The target was a protein from Micrococcaceae bacteria, annotated as containing a DNA primase/nucleoside triphosphatase C-terminal domain, and the sequence used may be just one domain of it.

Target sequence: MTMSDYSRFISDCIAADAGEDHGLTDDELYGVYISWCALRRQIPEPCKAFWAAMAKLGFDERRRINRRYVRPGLRMTGPAAVDYILASRASLA

The binder was a nanobody, numbered here sequentially along its chain.

Starting sequence: QVQLQESGGGLVQAGGSLRLSCAASGRTSSLYAMGWFRQAPGKEREFVATVLWSDGSTVYADFVKGRFTLSRDNAKNMVYLQMNSLKPEDTAVYYCGAVLLDEYGPLSVDNAYWGQGTQVTVSS

Modelled complex:
Amino acid sequence: MTMSDYSRFISDCIAADAGEDHGLTDDELYGVYISWCALRRQIPEPCKAFWAAMAKLGFDERRRINRRYVRPGLRMTGPAAVDYILASRASLA
Amino acid sequence: QVQLQESGGGLVQAGGSLRLSCAASGRTSSLYAMGWFRQAPGKEREFVATVLWSDGSTVYADFVKGRFTLSRDNAKNMVYLQMNSLKPEDTAVYYCGAVLLDEYGPLSVDNAYWGQGTQVTVSS
């Protein structure tokens, strides 16, 4: 997977939150990436490679917000986020 | 809270067609997305198609592209899955899913809802 593929993931699935009231945990961000790959029938990269790519794209900051460590100013959006959310709910049922 | 009711499932011969419907009721003003997943016996639930409520954009799983069409009726809070050229491997329980988004919160698993499912059986 190339850096332009990771940039496409960000463009498809991640939006800026201007207020920085929210952020995404590691599990949420990687989970949406897994769903994005699944929708495209791609095998996801291992988490180490994924996090290296996120750092190169400028998403390596973590901040404590509301007692959680998150990558600040991000929210999930789009069809892969919907898939991630629905799949996570189904496994809890 | 939202409740989802699927309909339109049944038995059909290979090559045939079915149209599934899903009606949402309750807090439908907060709908963000609706869609279809399916689960065959012994398999995990898998994505079929979703539509974003704001602009109507749709995404399809590759295995159903070209055969299935997702549409919506905003006034009735309904989505429809038109399934054509059905194959025996399409046999599954089809579940309607919905994601709600309050104007003040992020998307989360707490905003996800599922219907009871409708059986689709495709005979050879």
């Amino acid at each position: 997977m190339t850096m332009s593929d990771y940039s496409r993931f960000i463009s498809d699935c991640i939006a800026a939150d201007a207020g920085e009231d929210h952020g995404l945990t590691d599990d949420e961000l990687y989970g949406v990436y897994i769903s994005w790959c699944a929708l495209r029938r791609q095998i996801p990269e291992p988490c180490k490679a994924f996090w290296a790519a996120m750092a190169k794209l400028g998403f390596d900051e973590r901040r404590r917000i509301n007692r959680r460590y998150v990558r600040p100013g991000l929210r999930m959006t789009g069809p892969a986020a919907v898939d991630y959310i629905l799949a996570s709910r189904a496994s809890l049922a | 809270q939202v409740q989802l009711q699927e309909s339109g499932g049944g038995l059909v011969q290979a090559g045939g067609s079915l149209r599934l419907s899903c009606a949402a009721s309750g807090r439908t003003s907060s709908l963000y997305a609706m869609g279809w997943f399916r689960q065959a016996p012994g398999k995990e639930r898998e994505f079929v198609a979703t539509v974003l409520w704001s602009d109507g954009s749709t995404v399809y799983a590759d295995f159903v592209k070209g055969r299935f069409t997702l549409s919506r009726d905003n006034a009735k809070n309904m989505v429809y899955l038109q399934m054509n050229s059905l194959k025996p491997e399409d046999t599954a329980v089809y579940y309607c899913g919905a994601v709600l988004l309050d104007e003040y919160g992020p998307l989360s698993v707490d905003n996800a809802y599922w219907g009871q499912g409708t059986q689709v059986t495709v005979s050879s």

The site centered on a target helix running from Pro79 to Arg89, which offered the nonpolar side chains of Val82, Ile85 and Leu86. The loop from Arg75 to Gly78 led into it, with His22, Leu39 and Arg41 nearby. All structures and effects described here came from computed models and interface scores, and none was measured experimentally. Each variant was compared with the parent sequence, meaning the best design up to that point.

The V59Y mutation, in CDR2, left predicted affinity essentially unchanged. Valine had rested against the target's Pro79, and tyrosine did the same. Aromatic rings often pair well with proline, but the larger side chain found no additional partner.

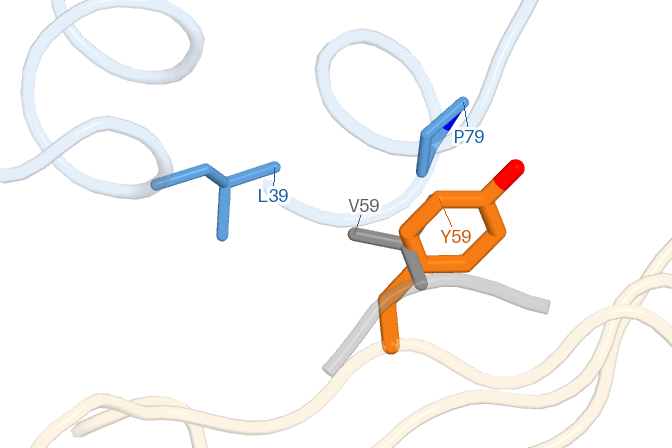
V59Y near the target's Leu39 and Pro79, with the old side chain in gray, the new one in orange and target residues in blue. Throughout, dashed lines are the polar contacts of just the one model drawn; the discussion ignores those that don't recur across predictions.

A variant combining G97R and Y104Q, both in CDR3, was inferior by the score. Gly97 had only grazed the target's Leu86, and Tyr104 its His22. The variant could not be placed reliably on the target, and this comparison could not separate the two mutations.

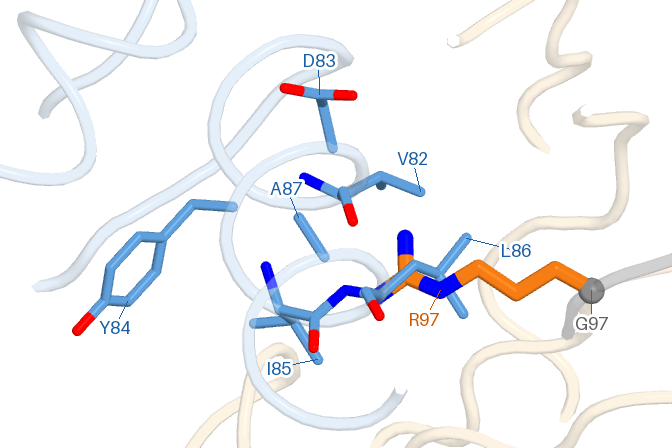
G97R overlaid on the parent's pose, beside target residues Val82 to Ala87.

With A33S, in CDR1, predicted affinity fell. Alanine's methyl group had lain against the target's Val82, whereas serine gave no dependable model of the complex. A hydroxyl is a small addition, but it may be costly to bury against a nonpolar neighbor.

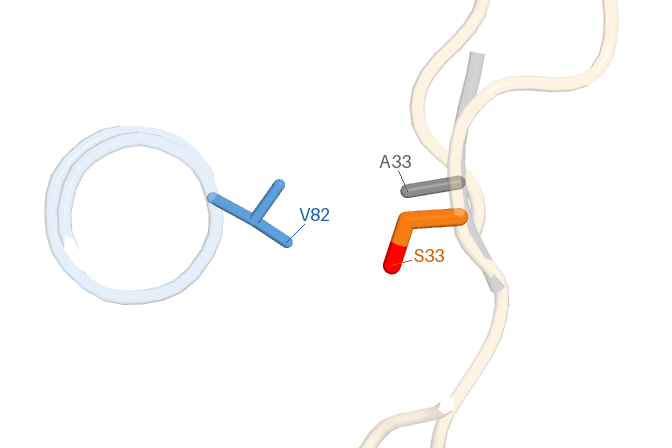
A33S beside the target's Val82.

Together, T50E in CDR2 and L107W in CDR3 made a poorer predicted binder. Thr50 had brushed the target's Pro79 and Val82, while Leu107 had nestled against Met76 and Ile85. The variant's position was uncertain. Either a charge beside nonpolar residues or an oversized ring could have been responsible.

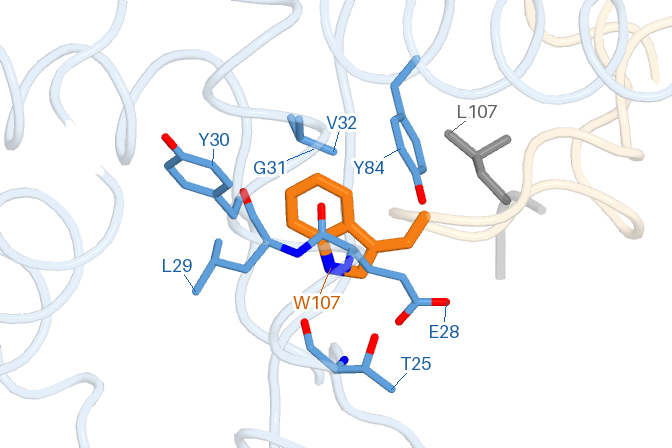
L107W overlaid on the parent's pose, with target residues Thr25, Glu28 to Val32, and Tyr84.

A33Y was inferior to the parent by the score. The small contact with the target's Val82 gave way to an unreliable pose. Taken with the serine result, this suggested that position 33 suited a side chain both small and nonpolar.

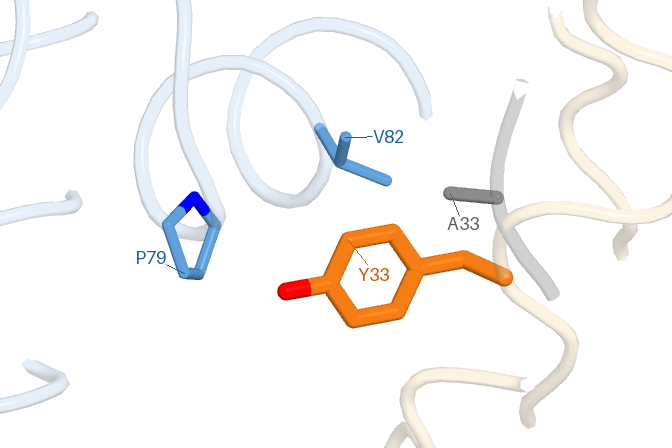
A33Y with the target's Pro79 and Val82.

Predicted affinity dropped with A112T, in CDR3. Alanine had sat against the target's Ile85 and Arg89, but the threonine variant had no well-defined placement. Threonine branches close to the backbone and may have crowded the helix.

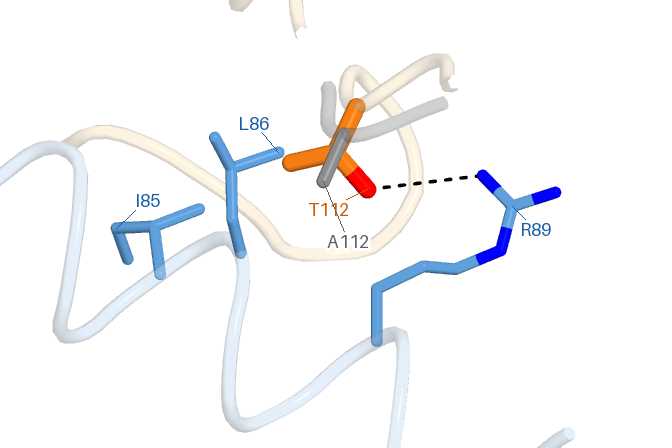
A112T near the target's Ile85, Leu86 and Arg89.

Y32D, in CDR1, gave a poorer predicted binder. Tyrosine had hydrogen-bonded to the target's Thr77 and the backbone of Gly78, while also touching Val82. No trustworthy pose emerged for aspartate, which probably lacked both the reach and the nonpolar surface to do these jobs.

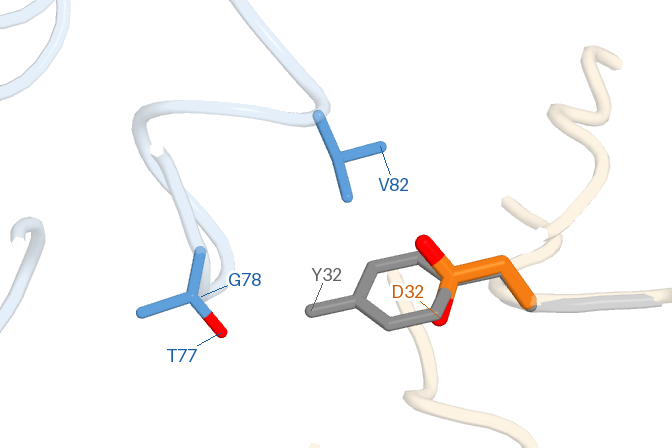
Y32D overlaid on the parent's pose, with the target's Thr77, Gly78 and Val82.

The A112F variant scored as inferior. With phenylalanine replacing the methyl group that met the target's Ile85 and Arg89, the complex was modelled only uncertainly. The ring was nonpolar, so size seemed a likelier problem than polarity.

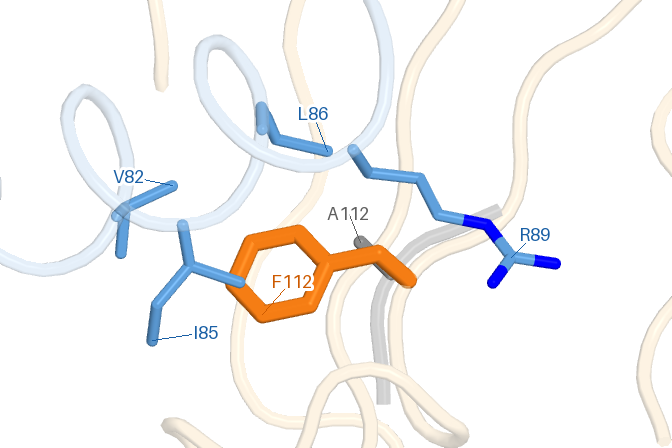
A112F overlaid on the parent's pose, with the target's Val82, Ile85, Leu86 and Arg89.

A112Y lowered predicted affinity. Again no reliable arrangement replaced alanine's contacts with the target's Ile85 and Arg89. A hydroxyl on the ring offered no rescue, consistent with a shortage of room.

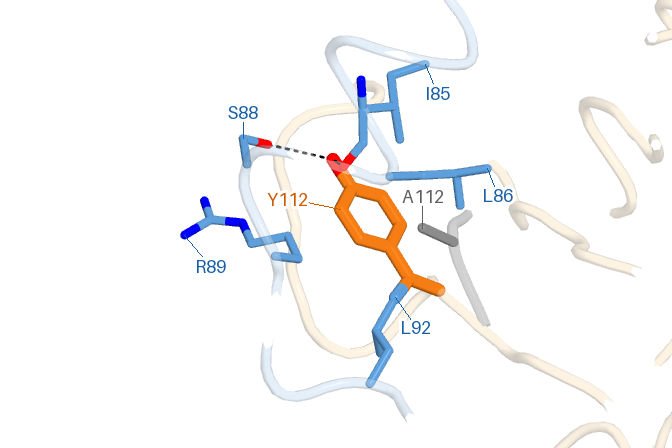
A112Y among the target's Ile85, Leu86, Ser88, Arg89 and Leu92.

G97R on its own made a poorer predicted binder. Glycine had been at the edge of the target's Leu86, and the arginine variant could not be positioned with confidence, perhaps because a long, charged side chain did not fit there. This mutation was enough to account for the earlier double variant's result, leaving the effect of Y104Q unknown.

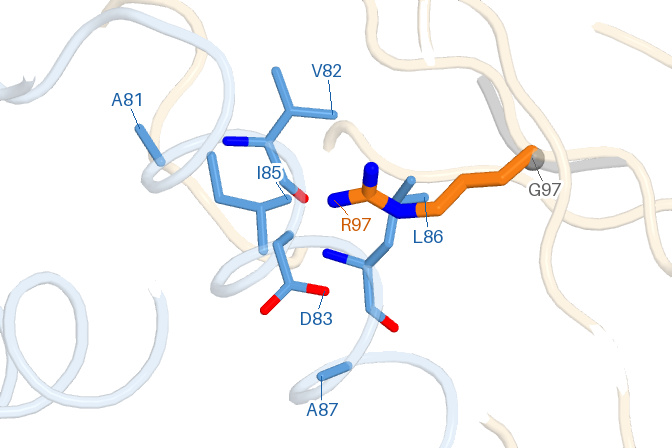
G97R overlaid on the parent's pose, with the target's Ala81 to Asp83 and Ile85 to Ala87.

With L52D, in CDR2, predicted affinity rose. Leucine had leaned on the target's Gly78 and Pro79, whereas aspartate made no persistent contact. Elsewhere, the backbone of the binder's Val109 gained a hydrogen bond to the target's Arg89. Removing the leucine may have let the nanobody settle differently, though the local contacts did not explain the gain. L52D was carried into the parent sequence.

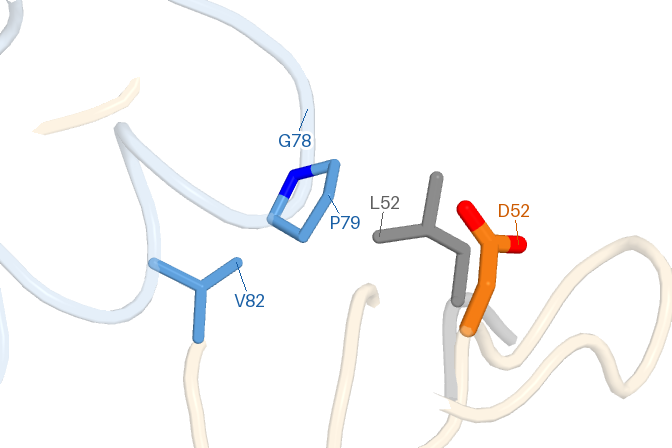
L52D near the target's Gly78, Pro79 and Val82.

A112R was far inferior by the score. In the new parent, Ala112 touched the target's Ile85, Leu86 and Arg89, and its backbone hydrogen-bonded to Arg89. The arginine variant had no credible pose. It plausibly added repulsion between two positive charges to the crowding suspected here.

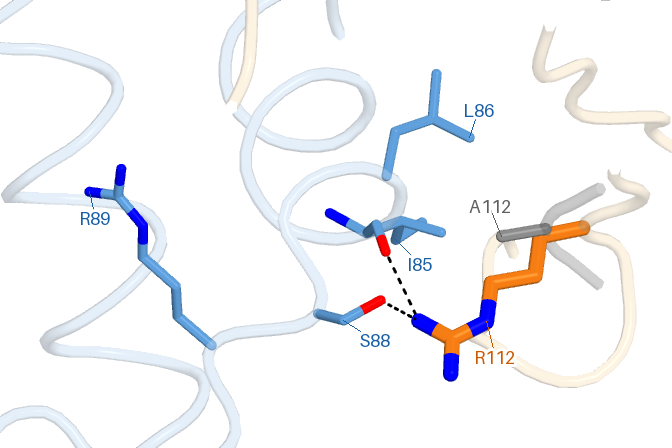
A112R with the target's Ile85, Leu86, Ser88 and Arg89.

Predicted affinity declined with V109S, in CDR3. Valine had pressed against the target's Ser88 and Arg89, besides making its backbone hydrogen bond, and the serine variant's placement was doubtful. Serine has the same backbone atoms, so the loss suggested that valine's nonpolar bulk helped hold the loop in place.

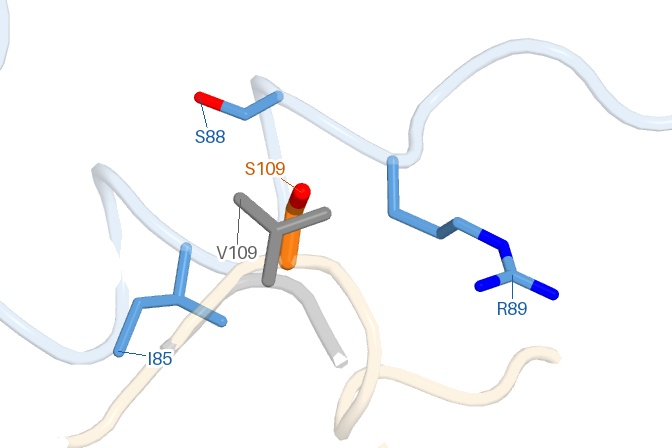
V109S beside the target's Ile85, Ser88 and Arg89.

A112G produced a better predicted binder. Glycine gave up alanine's nonpolar contacts with the target's Ile85, Leu86 and Arg89 but kept the backbone hydrogen bond to Arg89. The binder's Val109 now reached the target's Tyr84, and the binder's Asp110 formed a salt bridge with Arg89. Since every larger residue tried here had fared worse, removing the methyl probably gave the loop room or flexibility to fit the helix. A112G joined L52D in the parent sequence.

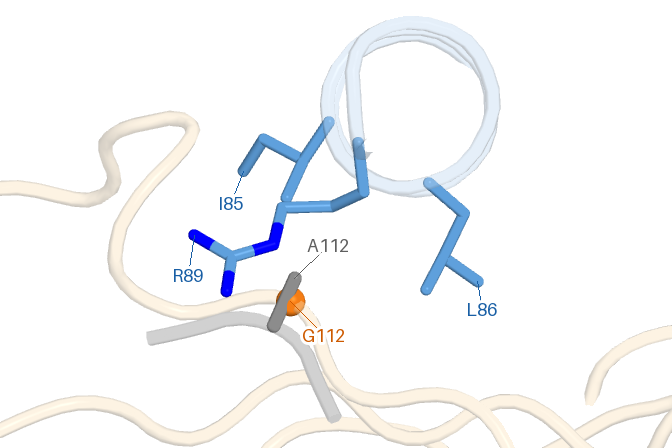
A112G with the target's Ile85, Leu86 and Arg89.

V59S scored about level with the parent. Serine, like valine, touched the target's Pro79. The binder's Glu46 took over a salt bridge to the target's Arg41 from Asp62, which lost contact with it. The binder's Phe63 and Phe47 gained contacts with Arg41 and Pro79, respectively, while its Ala33 lost the target's Val82. These exchanges apparently balanced out, and valine was retained.

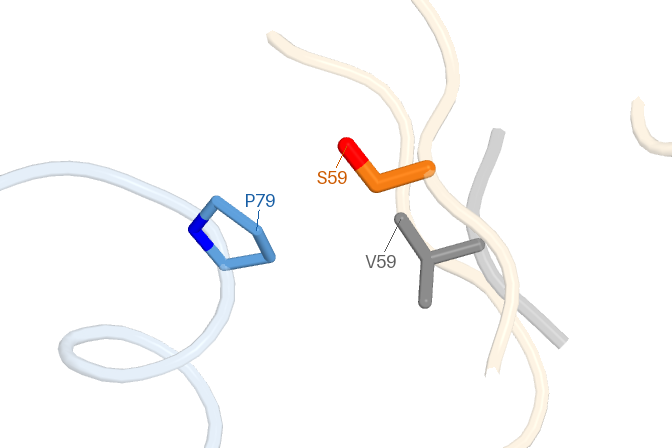
V59S beside the target's Pro79.

Combining Y104D and P106L, both in CDR3, gave a far better predicted binder. Tyr104 had no stable contact in the parent, whereas aspartate met the target's His22. Pro106 had touched only His22, and leucine kept that contact while extending to the target's Arg75. Aspartate can complement a histidine, and leucine offers more reach and backbone freedom than proline, but neither mutation was tested alone, so the credit belonged to the pair. Both were kept.

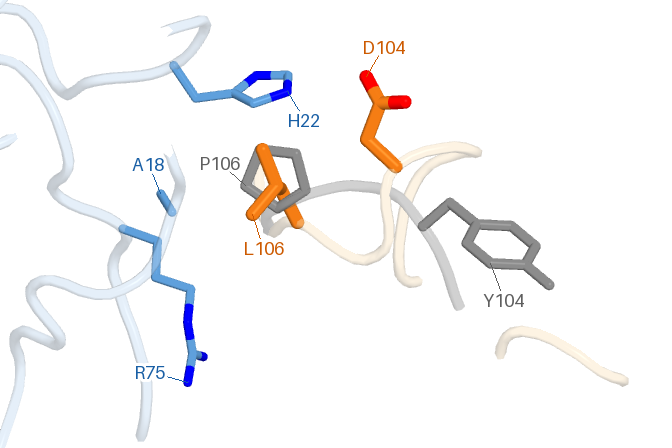
Y104D and P106L with the target's Ala18, His22 and Arg75.

The best design overall therefore carried L52D, Y104D, P106L and A112G. It was far superior to the starting nanobody by the score, and its interface was predicted with confidence.

Final sequence: QVQLQESGGGLVQAGGSLRLSCAASGRTSSLYAMGWFRQAPGKEREFVATVDWSDGSTVYADFVKGRFTLSRDNAKNMVYLQMNSLKPEDTAVYYCGAVLLDEDGLLSVDNGYWGQGTQVTVSS

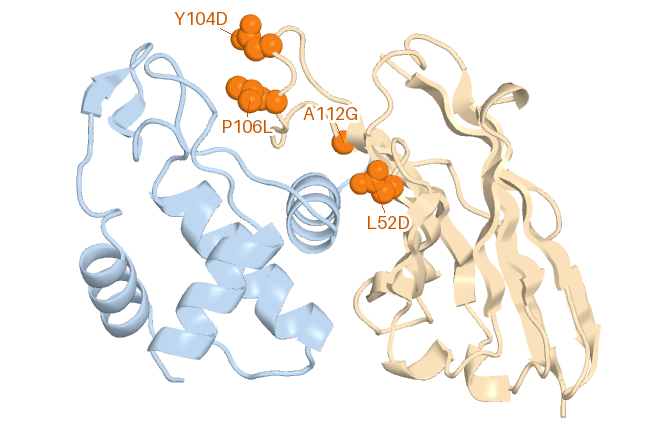
The final complex, with the target in pale blue, the binder in pale orange and the side chains that differ from the start as orange spheres.

The predictions favored a binder that covered the target helix with closely fitting, mostly nonpolar side chains. The binder's Tyr32 supplied a ring against the target's Val82 and a hydrogen bond to the Gly78 backbone, with a small alanine beside it at position 33. The binder's Val99 and Leu107 together covered the target's Met76, Val82, Ile85 and Leu86, while framework residues Phe37 and Trp114 also met Leu86, although none of these four was mutated alone. The target's Arg89 was held by backbone hydrogen bonds from a nonpolar Val109 and from position 112, where glycine did best.

Around this core, the models favored Asp104 and Leu106 as a pair facing the target's His22 and Arg75, and aspartate over leucine at binder position 52. Position 59 tolerated small, large and polar residues alike. The changes they disfavored were anything larger than alanine at 112, arginine at 97, a polar or bulky residue at 33, and short polar replacements for Tyr32 or Val109.